Side-chain changes in a nanobody modelled against EngB

A single tryptophan, set in a loop near a glutamate and a proline, marks one end of the site considered here on the probable GTP-binding protein EngB from Bacteroidota. The site also includes lysine-bearing helices and the loops that follow them. All structures and outcomes below are model predictions, and none has been checked by experiment.

Target sequence: MEIKEAEFISSITNLKDLPKKPLPEFAFIGRSNVGKSSLINMLAGRRQMAKISTKPGKTQTINHFLINKKWYLVDLPGYGYAGVSKEKRAGFGRIIEDYVKKSPELCCLFVLLDLRLPLQAIDLDFINWAGKHGIPLALIFTKADKLAVGAAQASRKKIETALLQHWHELPEGFITSSVKKKGREELLDFINSTLKSISQND

Starting nanobody sequence: EVQLVESGGGLVQAGGSLRLFCAASGFTFDNYSDAWLRQAPGKRREWVALIRGDGYTVYADSVKDRFTISRDNAKNTVSLQMNSLKPEDTAIYFCARWSFTSPLLWGQGTQVTVSS

The two are predicted to dock like this:
Amino acid sequence: MEIKEAEFISSITNLKDLPKKPLPEFAFIGRSNVGKSSLINMLAGRRQMAKISTKPGKTQTINHFLINKKWYLVDLPGYGYAGVSKEKRAGFGRIIEDYVKKSPELCCLFVLLDLRLPLQAIDLDFINWAGKHGIPLALIFTKADKLAVGAAQASRKKIETALLQHWHELPEGFITSSVKKKGREELLDFINSTLKSISQND
Amino acid sequence: EVQLVESGGGLVQAGGSLRLFCAASGFTFDNYSDAWLRQAPGKRREWVALIRGDGYTVYADSVKDRFTISRDNAKNTVSLQMNSLKPEDTAIYFCARWSFTSPLLWGQGTQVTVSS
Repeated sequence: MEIKEAEFISSITNLKDLPKKPLPEFAFIGRSNVGKSSLINMLAGRRQMAKISTKPGKTQTINHFLINKKWYLVDLPGYGYAGVSKEKRAGFGRIIEDYVKKSPELCCLFVLLDLRLPLQAIDLDFINWAGKHGIPLALIFTKADKLAVGAAQASRKKIETALLQHWHELPEGFITSSVKKKGREELLDFINSTLKSISQND
Repeated sequence: EVQLVESGGGLVQAGGSLRLFCAASGFTFDNYSDAWLRQAPGKRREWVALIRGDGYTVYADSVKDRFTISRDNAKNTVSLQMNSLKPEDTAIYFCARWSFTSPLLWGQGTQVTVSS
């Protein structure tokens, strides 16, 4: 897929304010500093739109970008607050959980995982929560440029092995580097294939 | 081989009821999401009802309180109870299924026609 247009549409704190035009949505989430803004900028091109969407502040927002006038790229707030929650991991934030469960236009939720780190407990909890709810999910392994060629694949395999202790199968995964623009075309091809699958009965 | 097959469509008078069924075959039970969508003539396909893997349900505003989605995991079926039907509900109704690892799969559709 070629990205010809990318337009910032909204930054919302309440689901009542979601865009009125019902288009397919592809959402991105992960812990703070996982490289989500850099990935979004890599996918959208040279617009620098994710920096606008990651407004410094305390309020969690959902940001929508209209891509090629055909689908929304959705930037979700992160779930990686400091420390592991002591209360049964009571949630990832109400706006995140409500968006993910209640939005029928969500075609895929991309969960970003930093290849330099083992699978973190909060990431595992989120992925398990998504799987329990039947959420269509894919994994993005970020920052591959920080690792030697074989080490990136070995790190991915360790993360996947940890996930396979909880699941018989895993969602599709992508190795990415925003610095090298690695994985961009594979992600866009995946999104395009999903869009075609949705519209084949239109 | 995995399949979704809709049934229970037909002609009904306004104010009447129908129950649609979606039989899923070739799946092992998992934490699937299932949905009903509909497409009226000359319109694009619209979402009607959704049931998540844990049983959480969501309805389009136009059908809320009239339609009920349910799932029978033992029979691997999804149903849509449609009450107080209106001519505007006339459409081809499709079931859909997906999960964590499974891509979106569509049924072939069943026609519902509501006469005034």

Residues are numbered sequentially along each chain, with no antibody numbering scheme. Mutations are always in the nanobody. Each candidate is built on and compared with the template, meaning the best design so far.

In the starting model, Phe100 of the nanobody's CDR3 loop lies against target Trp167 and its hydrophobic neighbours. In CDR2, Arg52 and Gly53 hydrogen bond to the target backbone, while Asp54 pairs with target Lys101. Ser33 of CDR1 bonds to the backbone of target His133 and Gly134.

The first candidate changes Pro103 to Lys in CDR3, and its predicted affinity is higher. The proline has no persistent contact, whereas the long, positive lysine forms a salt bridge with target Glu169. New hydrogen bonds also join nanobody Arg52 to the backbone of target Ser103, and nanobody Ser102 to that of target Leu137. Both charge pairing and release of the proline's constraint may contribute. This candidate becomes the template.

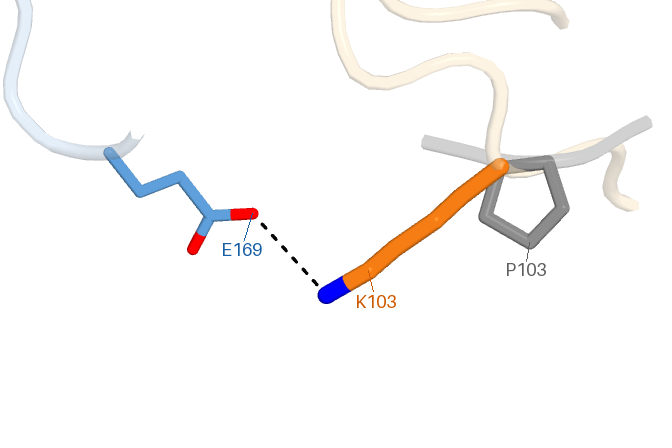
Pro103 to Lys beside target Glu169, with the old side chain gray, the new one orange and target residues blue, as in all close-ups. Here and below, any dashes link polar atoms that lie close in one sampled model; the text counts only contacts that most of the models share.

Combining Gly53 to His with Phe100 to Tyr is predicted to be very harmful. No reliable binding mode emerges. In the template, Gly53 bonds backbone to backbone with target His133, and Phe100 rests against target Gly131, Leu137, Trp167 and Pro171. Added bulk at the former or a hydroxyl among the latter could be responsible. The template stands.

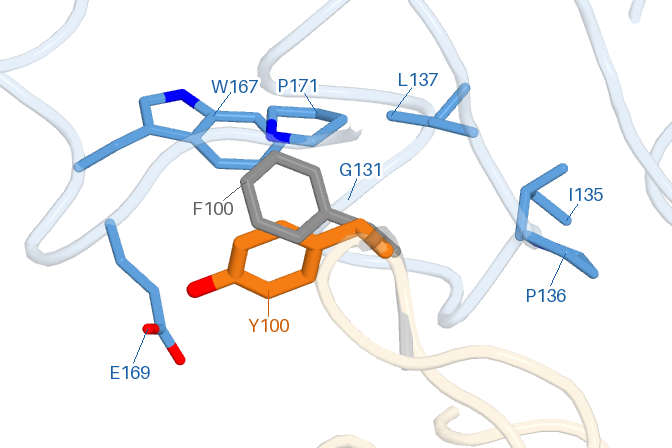
Phe100 to Tyr among target Gly131, Leu137, Trp167 and Pro171.

Tyr32 to Phe with Thr101 to Val is predicted to be harmless but brings no clear gain. Position 32 in CDR1 only grazes the target with either ring. Valine, similar in shape to threonine, keeps its packing on target Glu169, Leu170 and Pro171, suggesting that neither hydroxyl is essential. The pair is not adopted.

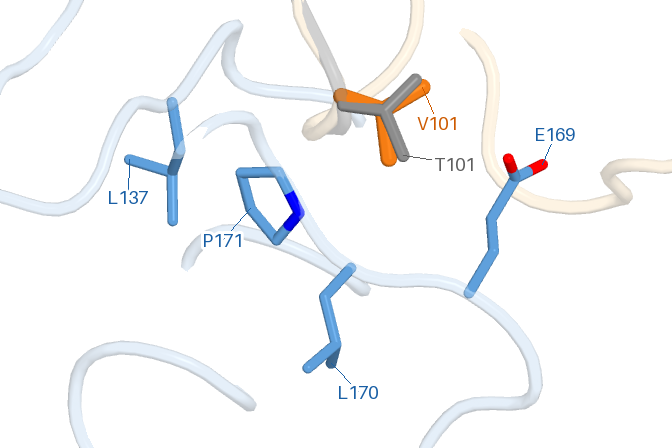
Thr101 to Val against target Glu169, Leu170 and Pro171.

A candidate carrying Tyr56 to Asp and Ser102 to Trp is expected to be a weaker binder, and is dropped. Asp56 in CDR2 gains a salt bridge to target Lys101 but gives up the tyrosine's packing on target Lys102. Trp102 exchanges the serine's bond to the target Leu137 backbone for one to Cys107, and reaches target Cys108, Pro136, Phe190 and Thr194. These contacts look favorable and do not explain the decline.

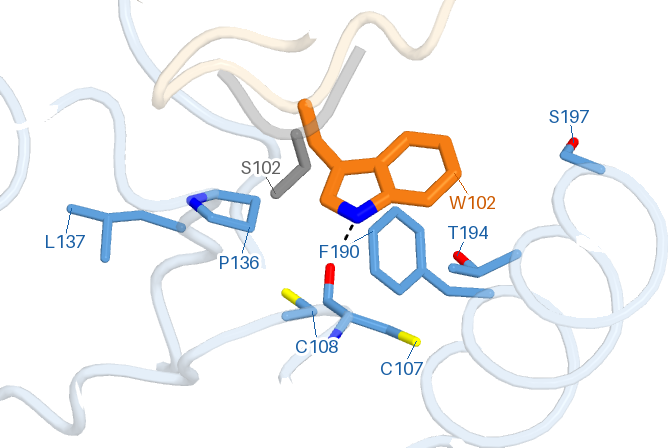
Ser102 to Trp near target Cys107, Pro136, Phe190 and Thr194.

With Tyr32 to Trp, Tyr56 to Arg and Phe100 to Tyr, predicted affinity is far lower. The model cannot place this nanobody with confidence, so the template is kept. Arg56 would put a positive charge where tyrosine lies along target Lys101 and Lys102. Tyr100 again accompanies a lost binding mode, although it is never tried alone.

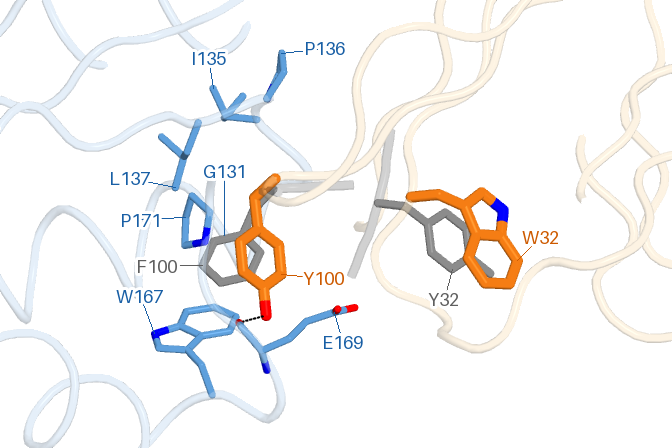
Phe100 to Tyr and Tyr32 to Trp, with target Gly131, Pro136, Leu137 and Trp167.

Phe29 to Lys, Arg52 to Tyr and Phe100 to Lys together are far inferior by the score. The complex is left undefined and the candidate is discarded. Phe29 of CDR1 otherwise touches target Glu169, and Arg52 bonds to the backbone of target Val100, Lys101 and Ser103, a network tyrosine could hardly reproduce. Lys100 also brings charge to a largely nonpolar patch.

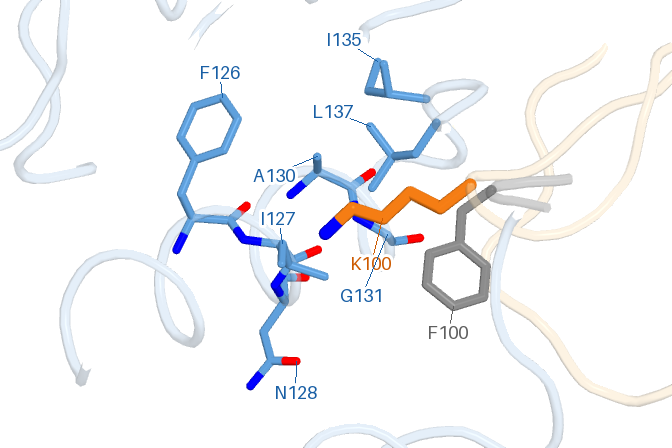
Phe100 to Lys, laid onto the template's pose, near target Ile127, Gly131 and Leu137.

The next candidate combines Ser33 to His, Asp54 to Thr and Thr101 to Met, and is expected to be a much weaker binder. It has no dependable placement and is set aside. Histidine may not fit where the small serine meets the target backbone, and neutral threonine cannot replace the salt bridge to target Lys101. The effect of lengthening residue 101 beside target Pro171 cannot be separated from these.

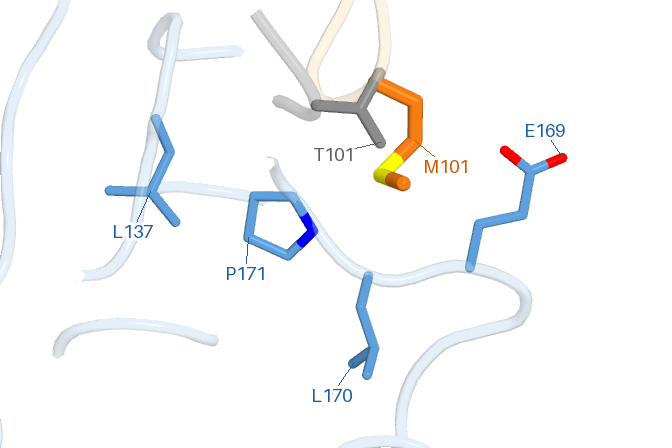
Thr101 to Met beside target Glu169, Leu170 and Pro171.

Predicted affinity is lower for Tyr32 to Ile with Phe100 to Arg. Position 32 stays marginal. Arg100 keeps the backbone bond to target Leu137 and touches target Gly131 and Trp167, but loses the ring's packing on Leu137 and Pro171. Nanobody Thr101 also leaves target Leu170. A charged group may sit poorly here, and neither mutation is retained.

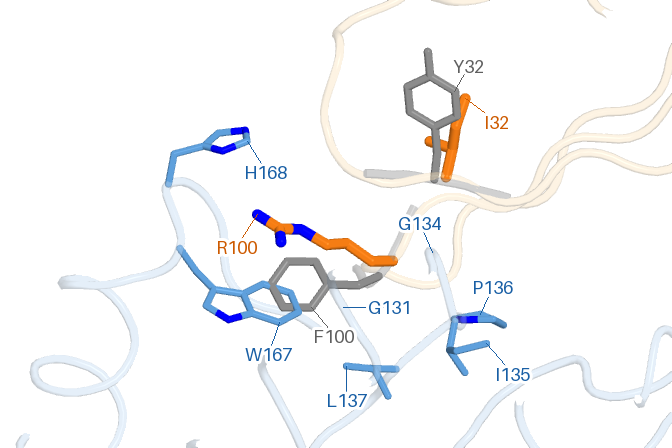
Phe100 to Arg and Tyr32 to Ile, with target Gly131, Gly134, Leu137 and Trp167.

Phe29 to Glu with Phe100 to Gly leaves predicted affinity about the same, and the template unchanged. This is despite Glu29 approaching the like charge of target Glu169 and Gly100 shedding all the ring's packing. The backbone bond from position 100 to target Leu137 survives, while nanobody Thr101 gains packing on target Trp167 and a hydrogen bond to Glu169. The loop apparently compensates, so a large side chain at 100 is not obligatory.

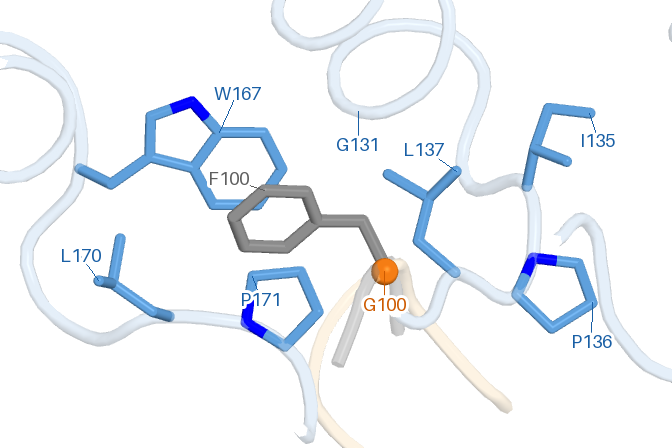
Phe100 to Gly among target Gly131, Leu137, Trp167 and Pro171.

Changing Ser102 to Leu and Lys103 to Gly is predicted to be harmful. Neither new residue holds a lasting contact. The serine's bond to target Leu137 and the lysine's salt bridge to target Glu169 disappear, as does the backbone bond from nanobody Phe100 to Leu137. This loss of polar anchoring plausibly loosens CDR3, and the template stays.

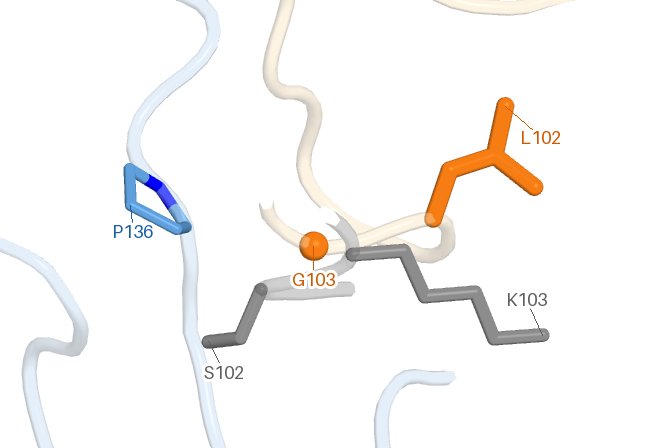
Ser102 to Leu and Lys103 to Gly near target Pro136, with the old nanobody laid onto the new pose.

Arg52 to Ala with Thr101 to Asn yields a far lower predicted affinity. No convincing complex forms, and the pair is rejected. Alanine cannot supply the arginine's hydrogen bonds to the target backbone, a likely cost, although asparagine also makes the contact with target Leu170 and Pro171 more polar.

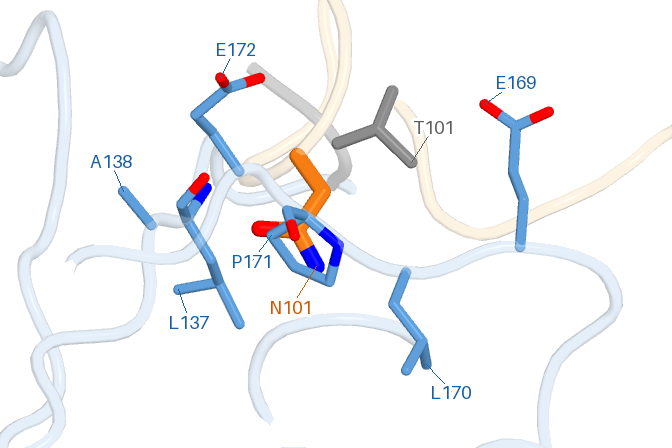
Thr101 to Asn, laid onto the template's pose, beside target Glu169, Leu170 and Pro171.

Tyr32 to Gln, Arg52 to Glu and Val58 to Gln are jointly predicted to be very harmful. The binding mode again becomes uncertain. Glutamate would face backbone carbonyl oxygens that favor a hydrogen bond donor, and Gln58 replaces a small nonpolar contact with target Lys102. Nothing is carried forward.

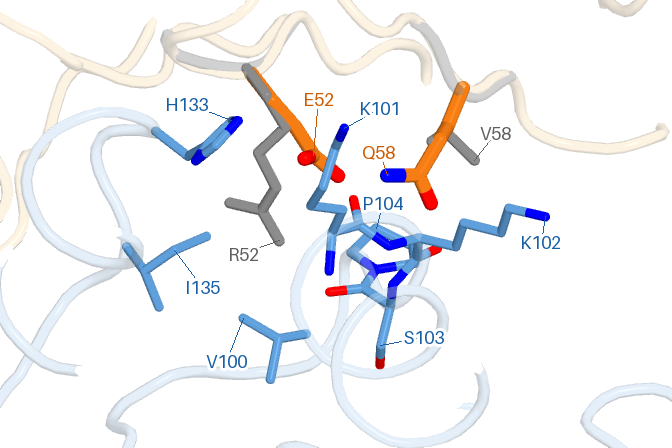
Arg52 to Glu and Val58 to Gln, laid onto the template's pose, near target Val100, Lys101, Lys102 and Ser103.

The candidate with Ser102 to Ala and Leu104 to Tyr in CDR3 is expected to be a stronger binder. Ala102 trades the serine's hydrogen bond for packing on target Pro136. Where leucine only brushes target Ser197 and Ile198, Tyr104 lies against Ile198 and bonds to the backbone of target Cys107, a setting suited to a ring with a polar tip. Their shares of the gain are unresolved, and both enter the template.

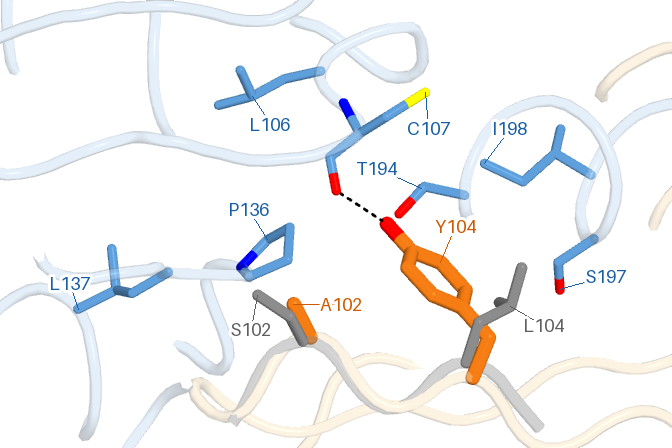
Ser102 to Ala and Leu104 to Tyr, with target Cys107, Pro136 and Ile198.

Gly53 to Gln with Tyr104 to Gly is inferior by the score. Gln53 preserves the backbone bond to target His133 and adds packing on target Lys132 and His133, so a side chain can fit here. Gly104, however, forfeits the tyrosine's contacts, and nanobody Trp98 loses its hold on target Gly134 and Pro136. The CDR3 losses probably dominate, and the template is retained.

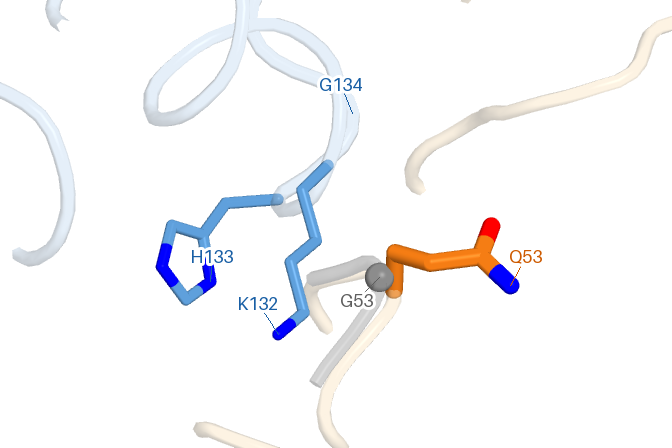
Gly53 to Gln beside target Lys132, His133 and Gly134.

Trp98 to Phe, Ser99 to Gly and Phe100 to Met, all in CDR3, are together predicted to be helpful. Phe98 keeps the packing on target Pro136 without the tryptophan's bond to Gly134, and position 99 remains in slight contact. Flexible, nonpolar Met100 retains the backbone bond to target Leu137 and packs on target Gly131, Leu137, Trp167 and Pro171. Nanobody Lys103 regains its salt bridge to target Glu169, which had lapsed in the template. Smaller side chains may let the loop settle better. All three are adopted.

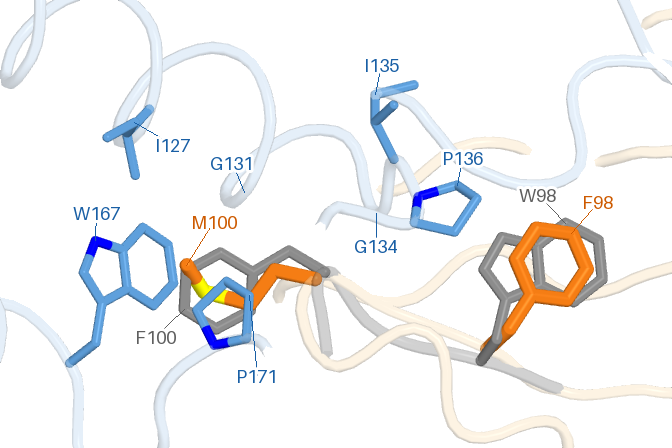
Phe100 to Met and Trp98 to Phe, with target Gly131, Pro136, Trp167 and Pro171.

For Tyr32 to Val, Ser33 to Asp and Tyr104 to Val, predicted affinity is much lower. The nanobody finds no trustworthy position, and the template holds. Asp33 would press a negative charge toward the backbone of target His133 and Gly134, while Val104 lacks the hydroxyl to bond with target Cys107. Either could matter more than the peripheral change at 32.

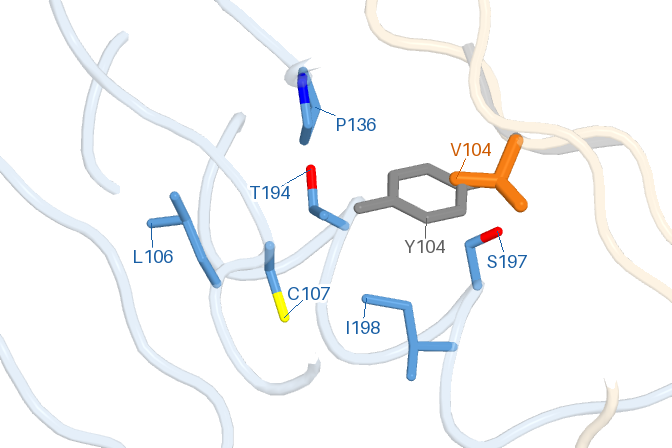
Tyr104 to Val, laid onto the template's pose, near target Cys107, Ser197 and Ile198.

Asn31 to Thr with Arg52 to Phe gives a design expected to be a weaker binder, and it is not kept. Thr31 in CDR1 still touches target Lys132 but no longer Trp167. Phe52 packs on target Lys101 and Ile135, yet makes none of the arginine's hydrogen bonds. The complex persists, but packing seems an incomplete substitute for those bonds.

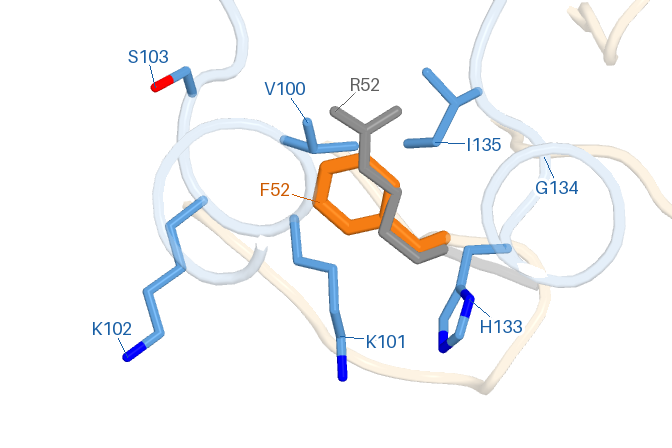
Arg52 to Phe near target Val100, Lys101, Ser103 and Ile135.

The best design overall carries Trp98 to Phe, Ser99 to Gly, Phe100 to Met, Ser102 to Ala, Pro103 to Lys and Leu104 to Tyr. It is far superior to the starting nanobody by the score, and its interface is predicted with confidence.

Final nanobody sequence: EVQLVESGGGLVQAGGSLRLFCAASGFTFDNYSDAWLRQAPGKRREWVALIRGDGYTVYADSVKDRFTISRDNAKNTVSLQMNSLKPEDTAIYFCARFGMTAKYLWGQGTQVTVSS

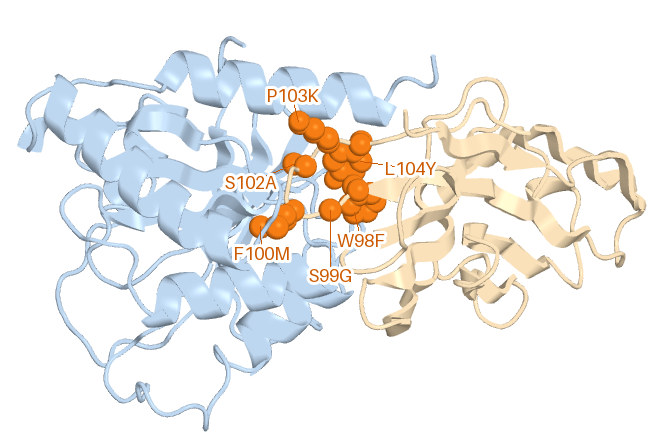
The final complex, with the target pale blue, the nanobody pale orange and side chains that differ from the start as orange spheres.

The predictions favor a binder that satisfies this target's exposed backbone. Nanobody Arg52 donates hydrogen bonds around target Val100 to Ser103, small Ser33 and the backbone at 53 engage target His133, and the backbone at 100 pairs with target Leu137. Complementary charges flank these bonds, with Asp54 facing target Lys101 and Lys103 facing target Glu169. In the framework, nanobody Trp47 rests on target Pro104, and Trp106 on target Ser197 and Ile198.

In CDR3 the predictions favor moderate nonpolar side chains: Phe98 and Ala102 on target Pro136, and Met100 beside target Trp167. Tyr104 adds both packing on target Ile198 and a bond to the Cys107 backbone. They disfavor replacing Arg52 or Ser33, shrinking Tyr104, and putting tyrosine or a positive charge at 100. Each of these cautions rests on combined mutations, and only Pro103 to Lys is tried in isolation.